Sequence variants of a nanobody modelled against a CapF C-terminal domain-containing protein

The target was the capsular polysaccharide assembling protein CapF C-terminal domain-containing protein from Chitinophagaceae.

Target sequence: MSHQITDKCPIEVSPLSLINQDERGSTFRIENDRTGGYILAYRKAGSSSGRHYHTGRSKNKDPEILYLLSGEAFIRWRQLDEKDVKEIKVTSPSKVTIPVNIWHELVPISDCSFWEMNSLEDVQRDSVRVEYGE

Starting nanobody (VHH), numbered sequentially along the chain: DVQLVESGGGLVQAGGSLGLSCAASGTSIRYNFVGWYRQAPGKQREMVATSVSETYSKYADSAKGRFTISRDNAKNTVYLQMNSLKPEDTAVYYCNYLKVIFGKPGKQYWGQGTQVTVSS

Modelled complex:
Amino acid sequence: MSHQITDKCPIEVSPLSLINQDERGSTFRIENDRTGGYILAYRKAGSSSGRHYHTGRSKNKDPEILYLLSGEAFIRWRQLDEKDVKEIKVTSPSKVTIPVNIWHELVPISDCSFWEMNSLEDVQRDSVRVEYGE
Amino acid sequence: DVQLVESGGGLVQAGGSLGLSCAASGTSIRYNFVGWYRQAPGKQREMVATSVSETYSKYADSAKGRFTISRDNAKNTVYLQMNSLKPEDTAVYYCNYLKVIFGKPGKQYWGQGTQVTVSS
């Protein structure tokens, strides 16, 4: 049996655990030990956010944790020393963990909402913007 | 100066097949959403299929299993192969391009449309 050598995605996507489902809807577990401010974001289908990586200058970006609360999106990503951009599809509700030094871009396929487990200051201090082809 | 030019429409018997194409100019479809909508007389325009990326496409329920969307980024062209056509597929089919814009809502562009008529 031959193995196809492929890059393993360093971004972890974990569906949230269902606690309960009934006629009112669903309840999911979120566990978070980060303190301070968070970001709640709403994004329209076809928009683009990110195009950056984080170095861990802020501990709340090492790793970046966000929860896709509604909708579906894909994350485009690459290693910093590679040019080829790869993608993974994320469906809600999911926890997404993005390691430092991984370039990434979030592109909603449908309208999305998500919760970042970091403050705006964390983003401002620890984001390195890189456009396609750079 | 984004332009989208559809071709391939026409008259076809029920059960038959038809291929549509849409050539884009003034923009690159790479990294952007491109697809097909349709509008029958008296009805609202509806999504048929969208190529979100080279590896992911969305389909309306009415199209699944019968229609296939594909793209050729080098030719800047998107295609819709329609098989097992039914009279209810009769509509004007529009090429749709949603330009993904960093930090902004995407911007939509439309072609002029191509008529597809499926006779019983």

All structures and outcomes described here were predicted by computation, and none was checked by experiment.

1. Under S53I, the predicted affinity of the binder moved downward. In CDR2 of the starting design, S53 lay against target F74 and hydrogen-bonded to target E87. Isoleucine has no hydroxyl to offer a carboxylate and needs more room, and either difference may have mattered. The candidate could not be placed reliably on the target, so the starting design remained the parent sequence.

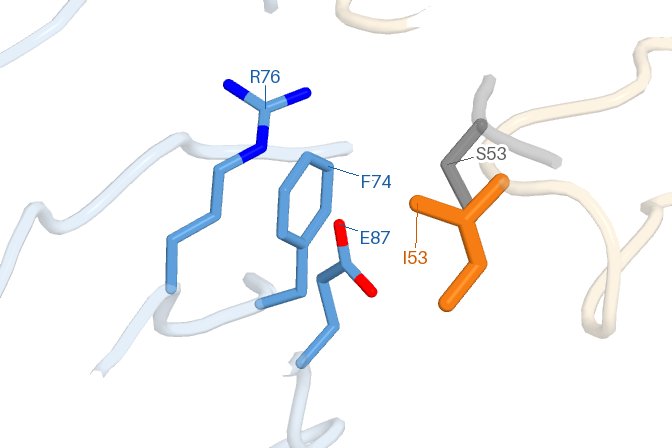
S53I beside target F74, R76 and E87, with the old side chain in gray, the new one in orange and target residues in blue. The close-ups each come from a single predicted structure, whose polar contacts are dashed; the text counts only contacts that most of the models share.

2. I101L, set against the parent sequence, was predicted to outperform it. In CDR3, I101 had only grazed the target loop at G46, S47 and S48, whereas L101 formed backbone-to-backbone hydrogen bonds with G46 and S48. Leucine branches one carbon farther from the main chain than isoleucine, which may have let the two backbones approach and pair. The swap was carried forward.

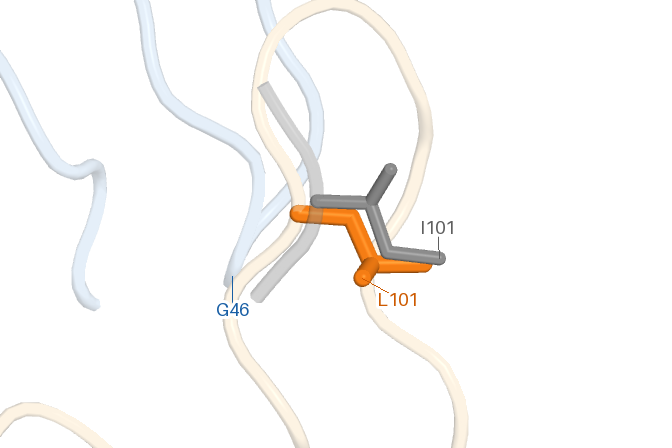
I101L near target G46.

3. S53Q + Y56W + F102L + G106P was a large loss for predicted binding. In CDR2 of the parent sequence, S53 hydrogen-bonded to target E87, and Y56 rested on target F74, K89 and I109 with a hydrogen bond to K89. In CDR3, F102 covered the target loop from S48 to R51 and reached R129, while G106 skimmed target A45 to S47. The swaps enlarged both CDR2 residues, removed the ring at 102 and stiffened CDR3 with a proline. No dependable complex emerged, and the loss could not be assigned to any one of them.

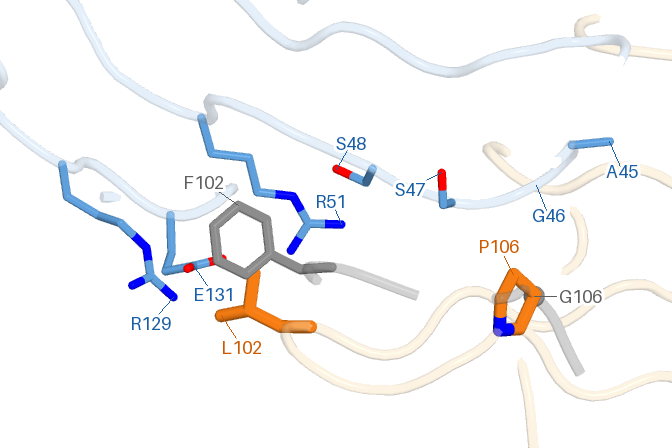
F102L + G106P, laid onto the parent sequence's pose, with target A45 to S48, R51, R129 and E131.

4. Had the binder taken on V52A + F102V + G103D + P105R, the predicted result would have been a severe loss of binding. V52 in CDR2 had sat against target F74 and I109. In CDR3, G103 had paired its backbone with target S48, and P105 had lightly brushed target K44 and S47. The candidate shrank the hydrophobic side chains at 52 and 102 and put charged residues in place of a glycine and a proline that may have shaped the loop. Its position on the target was uncertain, and the four effects could not be separated.

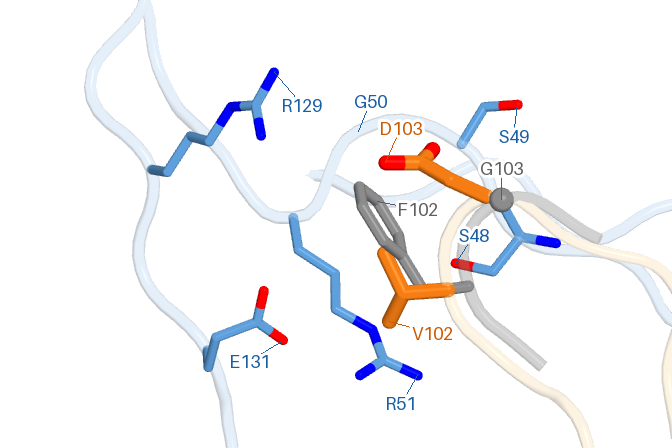
F102V + G103D with target S48 to R51, R129 and E131.

5. Under F102V alone, predicted affinity fell steeply. The binder's phenylalanine had spread across target S48, S49, G50, R51 and R129, and with valine no reliable binding mode was found. A flat ring can lie along both a loop backbone and arginine side chains, and valine was probably too short to span that surface. This swap could by itself have accounted for the loss in candidate 4, although that did not clear the other three.

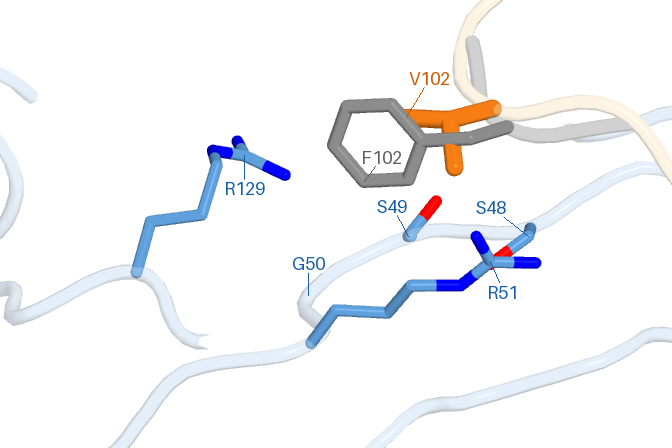
F102V with target S48 to R51 and R129.

6. Y31K + F33R + Y56H + F102Y stood far below the parent sequence in predicted binding. In CDR1, Y31 had lain against target R76, V85 and Y132, with a backbone hydrogen bond to R76, and F33 had contacted target G46, V107 and I109. The swaps placed a positive charge near that arginine and another on a hydrophobic patch, both plausibly unfavorable. They also shortened the aromatic residue at 56 and added a hydroxyl at 102. The model settled on no convincing complex, leaving the individual contributions unknown.

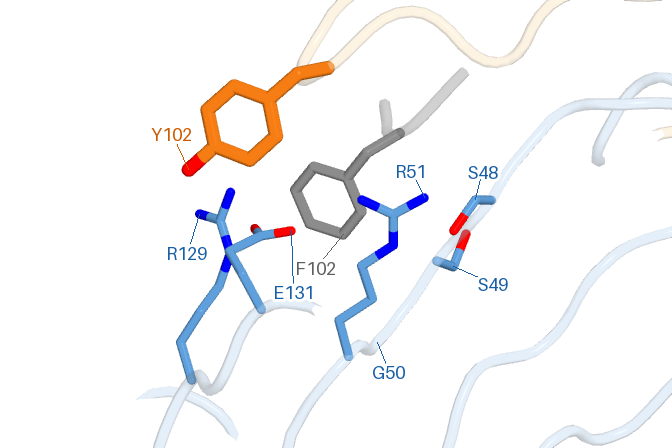
F102Y, laid onto the parent sequence's pose, with target S48 to R51, R129 and E131.

7. F102Y on its own was approximately neutral for predicted binding. The binder's tyrosine kept the contacts of phenylalanine with target S48 to R51 and R129, and added hydrogen bonds to the G50 backbone and to R129. These brought no clear benefit, perhaps because polar groups must give up water to form them. Together with F102V, this suggested that the ring was the important feature, and that the loss in candidate 6 involved its other swaps. The parent sequence was unchanged.

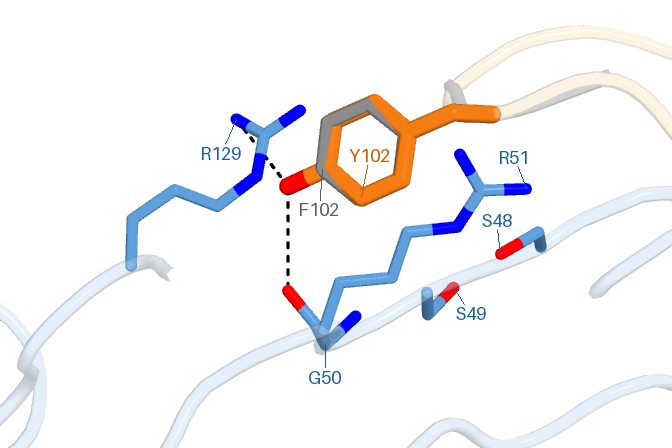
F102Y with target S48 to R51 and R129.

8. Were the binder to carry V52Y + Y56I + F102Y + G103N, the model predicted an improvement in binding. Y52 met target F74 and I109 as valine had, but with a larger side chain. I56 still touched target F74 and K89, though without the K89 hydrogen bond or the I109 contact. Y102 lay on target S49, R51 and R129 and hydrogen-bonded to the G50 backbone, and N103 preserved the backbone pairing with target S48. Elsewhere, binder F33 exchanged target G46 for F74, binder S53 left F74, and binder K58 lost a salt bridge to target E72. These contacts did not readily explain the gain, and no single swap could be credited. All four passed into the new parent sequence.

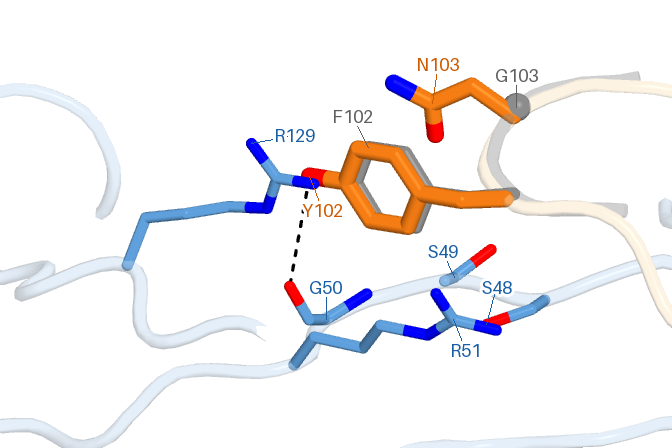
F102Y + G103N with target S48 to R51.

9. Under L98Y, predicted affinity moved downward. L98, in CDR3, had rested against target G46. Tyrosine kept that contact and added a hydrogen bond to the backbone of target A45, so the contacts alone did not account for the decline. The larger ring may have been awkward to accommodate beside the target loop. Leucine was retained.

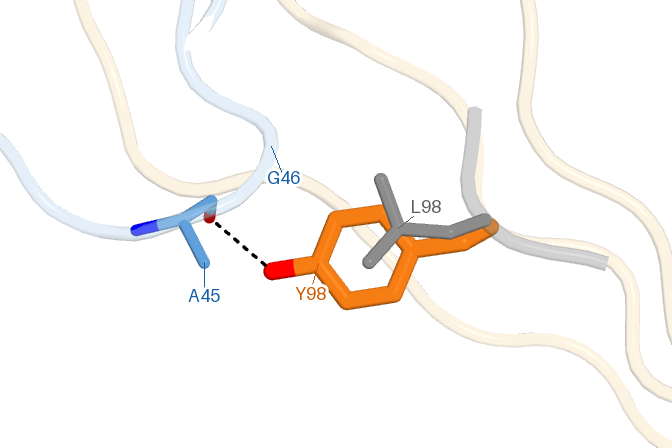
L98Y with target A45 and G46.

10. Y31E + L98F + L101F + K104A was predicted to underperform the parent sequence by a wide margin. Glutamate at binder position 31 might have paired with target R76, but it removed the ring that had lain against R76 and Y132. In CDR3, phenylalanines replaced L98, next to target G46, and L101, whose backbone paired with G46 and S48. K104 had made only glancing contact with target S47 and S48. The candidate had no trustworthy placement, and lost packing in CDR1 and crowding in CDR3 were both possible causes.

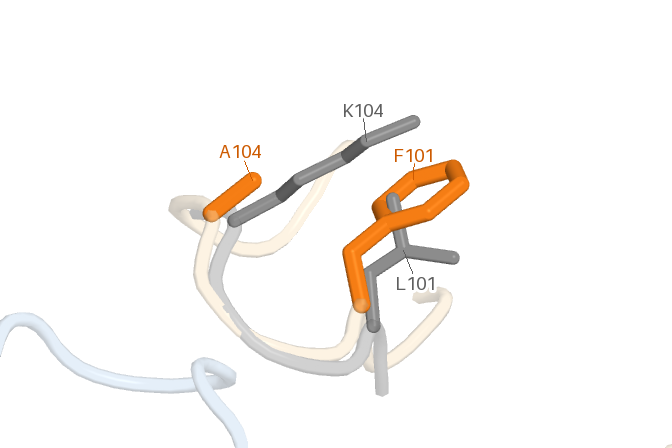
L101F + K104A, with no target residue close enough to be drawn.

11. F33W + Y52S + L98Q + L101F was a heavy loss for modelled binding. Binder F33 and Y52 had jointly covered the hydrophobic patch formed by target F74, V107 and I109, and the swaps enlarged the first ring and removed the second. Beside target G46, position 98 became polar and position 101 bulkier. The complex could not be modelled with confidence. L101F was shared with candidate 10 but was never tried alone, so its part remained unresolved.

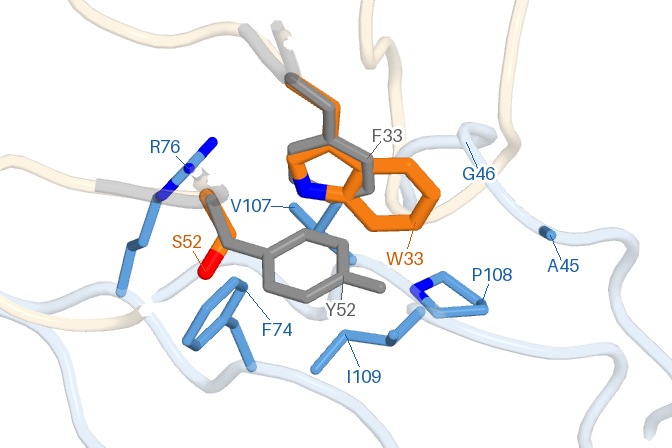
F33W + Y52S, laid onto the parent sequence's pose, with target residues including F74, V107 and I109.

12. Were the binder to take on I56Y, the predicted result would be a large improvement in binding. I56 had touched only target F74 and K89. The restored tyrosine lay against E72, F74, K89 and I109 and hydrogen-bonded to E72, rather than to K89 as it had originally. Binder S53 regained target F74, and binder K58 regained its salt bridge to E72. Tyrosine probably suited this site because its ring covered the hydrophobic surface while its hydroxyl reached the charged edge. By inference, candidate 8 had improved in spite of Y56I. This candidate became the parent sequence.

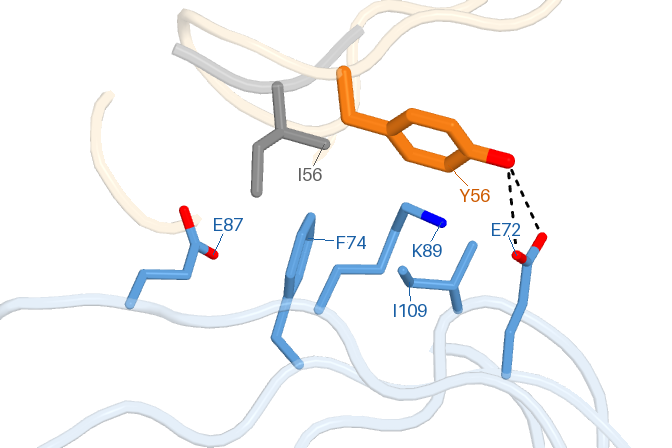
I56Y with target E72, F74, E87, K89 and I109.

13. Under F33L + S53G + Y56F + K58P, predicted affinity dropped sharply. Binder L33 kept target F74 but no longer reached V107 or I109, and G53 left F74 and only brushed E87. F56, lacking the hydroxyl, lost the hydrogen bond to target E72 and shifted toward E87, I88 and K89. P58 made no lasting contact, so the salt bridge to E72 also disappeared. In CDR3, G106 gained a backbone hydrogen bond with target A45, while V100 lost target G46. Reduced hydrophobic coverage and the release of E72 offered a likely explanation, though no swap was isolated. The candidate was not kept.

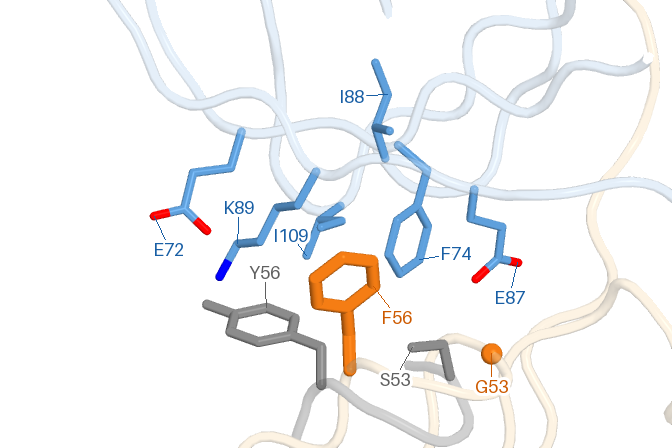
S53G + Y56F with target E72, F74, E87 to K89 and I109.

14. R30M roughly matched the parent sequence in predicted binding. Neither arginine nor methionine at this CDR1 position held a persistent contact with the target, which probably explained why removing the charge made so little difference. Arginine was retained.

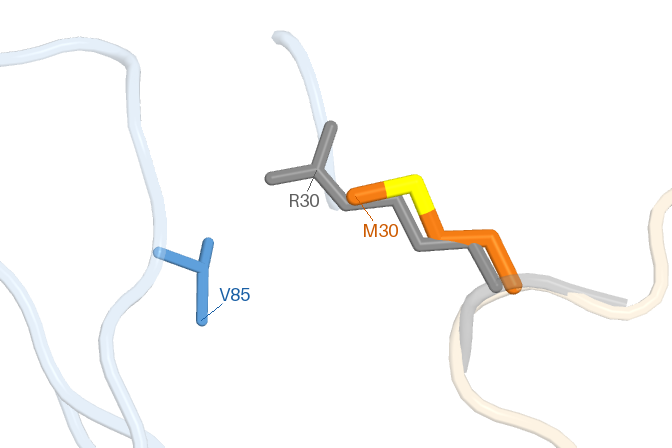
R30M near target V85.

15. Y52A was a major loss for predicted binding. Binder Y52 had covered target F74 and I109, whereas alanine reached only F74, and binder Y56 lost its own contact with F74. Position 52 therefore appeared both to fill the hydrophobic patch and to support its neighbor. Valine had also reached both target residues in earlier designs, suggesting a need for hydrophobic bulk rather than strictly for a ring. Tyrosine stayed.

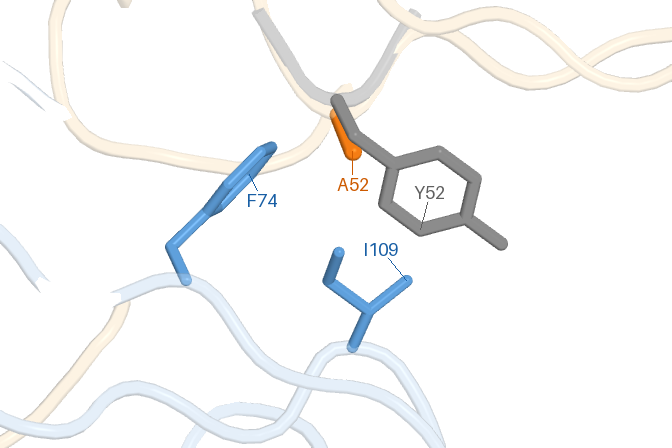
Y52A with target F74 and I109.

16. Had the binder taken on S53M, the predicted result would have been a large loss of binding. S53 sat against target F74, and the methionine variant yielded no well-defined complex. The serine no longer showed its original hydrogen bond to target E87 in this parent sequence, so loss of that bond was an unlikely explanation. Limited room for a larger hydrophobic side chain fitted both this result and S53I. The swap was not adopted.

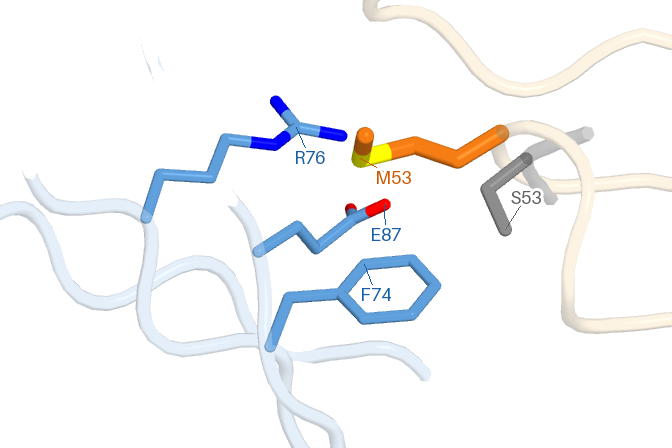
S53M, laid onto the parent sequence's pose, with target F74, R76 and E87.

The best design overall was candidate 12, which differed from the start by V52Y + I101L + F102Y + G103N. It was predicted to bind far better than the starting design, and its interface was modelled with confidence.

Final sequence: DVQLVESGGGLVQAGGSLGLSCAASGTSIRYNFVGWYRQAPGKQREMVATSYSETYSKYADSAKGRFTISRDNAKNTVYLQMNSLKPEDTAVYYCNYLKVLYNKPGKQYWGQGTQVTVSS

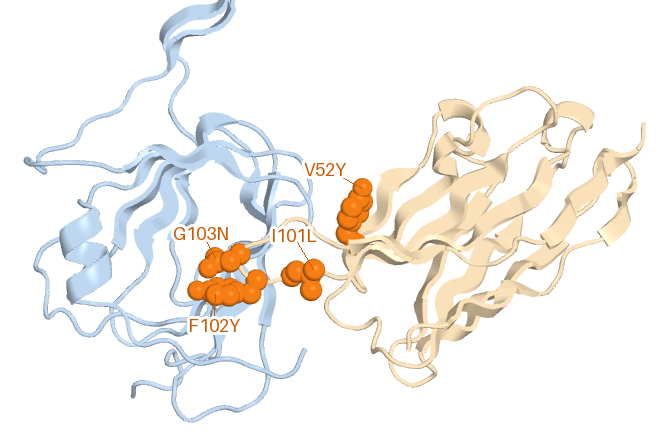
The whole final complex, with the target in pale blue, the binder in pale orange and side chains that differ from the start as orange spheres.

On the target's strands, the predictions favored broad hydrophobic coverage of F74, V107 and I109, supplied by binder F33, Y52 and Y56. Tyrosine at 56 was much preferred to isoleucine and, together with binder K58, engaged target E72. Position 53 favored a small residue, serine. Binder Y31 covered target R76, V85 and Y132, although neither it nor F33 or K58 was varied alone.

Along the target loop from G46 to R51, the predictions favored leucine at binder position 101, with backbone pairing to G46 and S48, and either phenylalanine or tyrosine at 102 against R51 and R129. Binder L98 and V100 lay against G46, and glycine and asparagine at 103 both allowed backbone pairing with S48. The models argued against shrinking position 52 or 102, placing a large hydrophobic residue at 53, and introducing tyrosine at 98. Added side-chain hydrogen bonds did not by themselves ensure better predicted binding.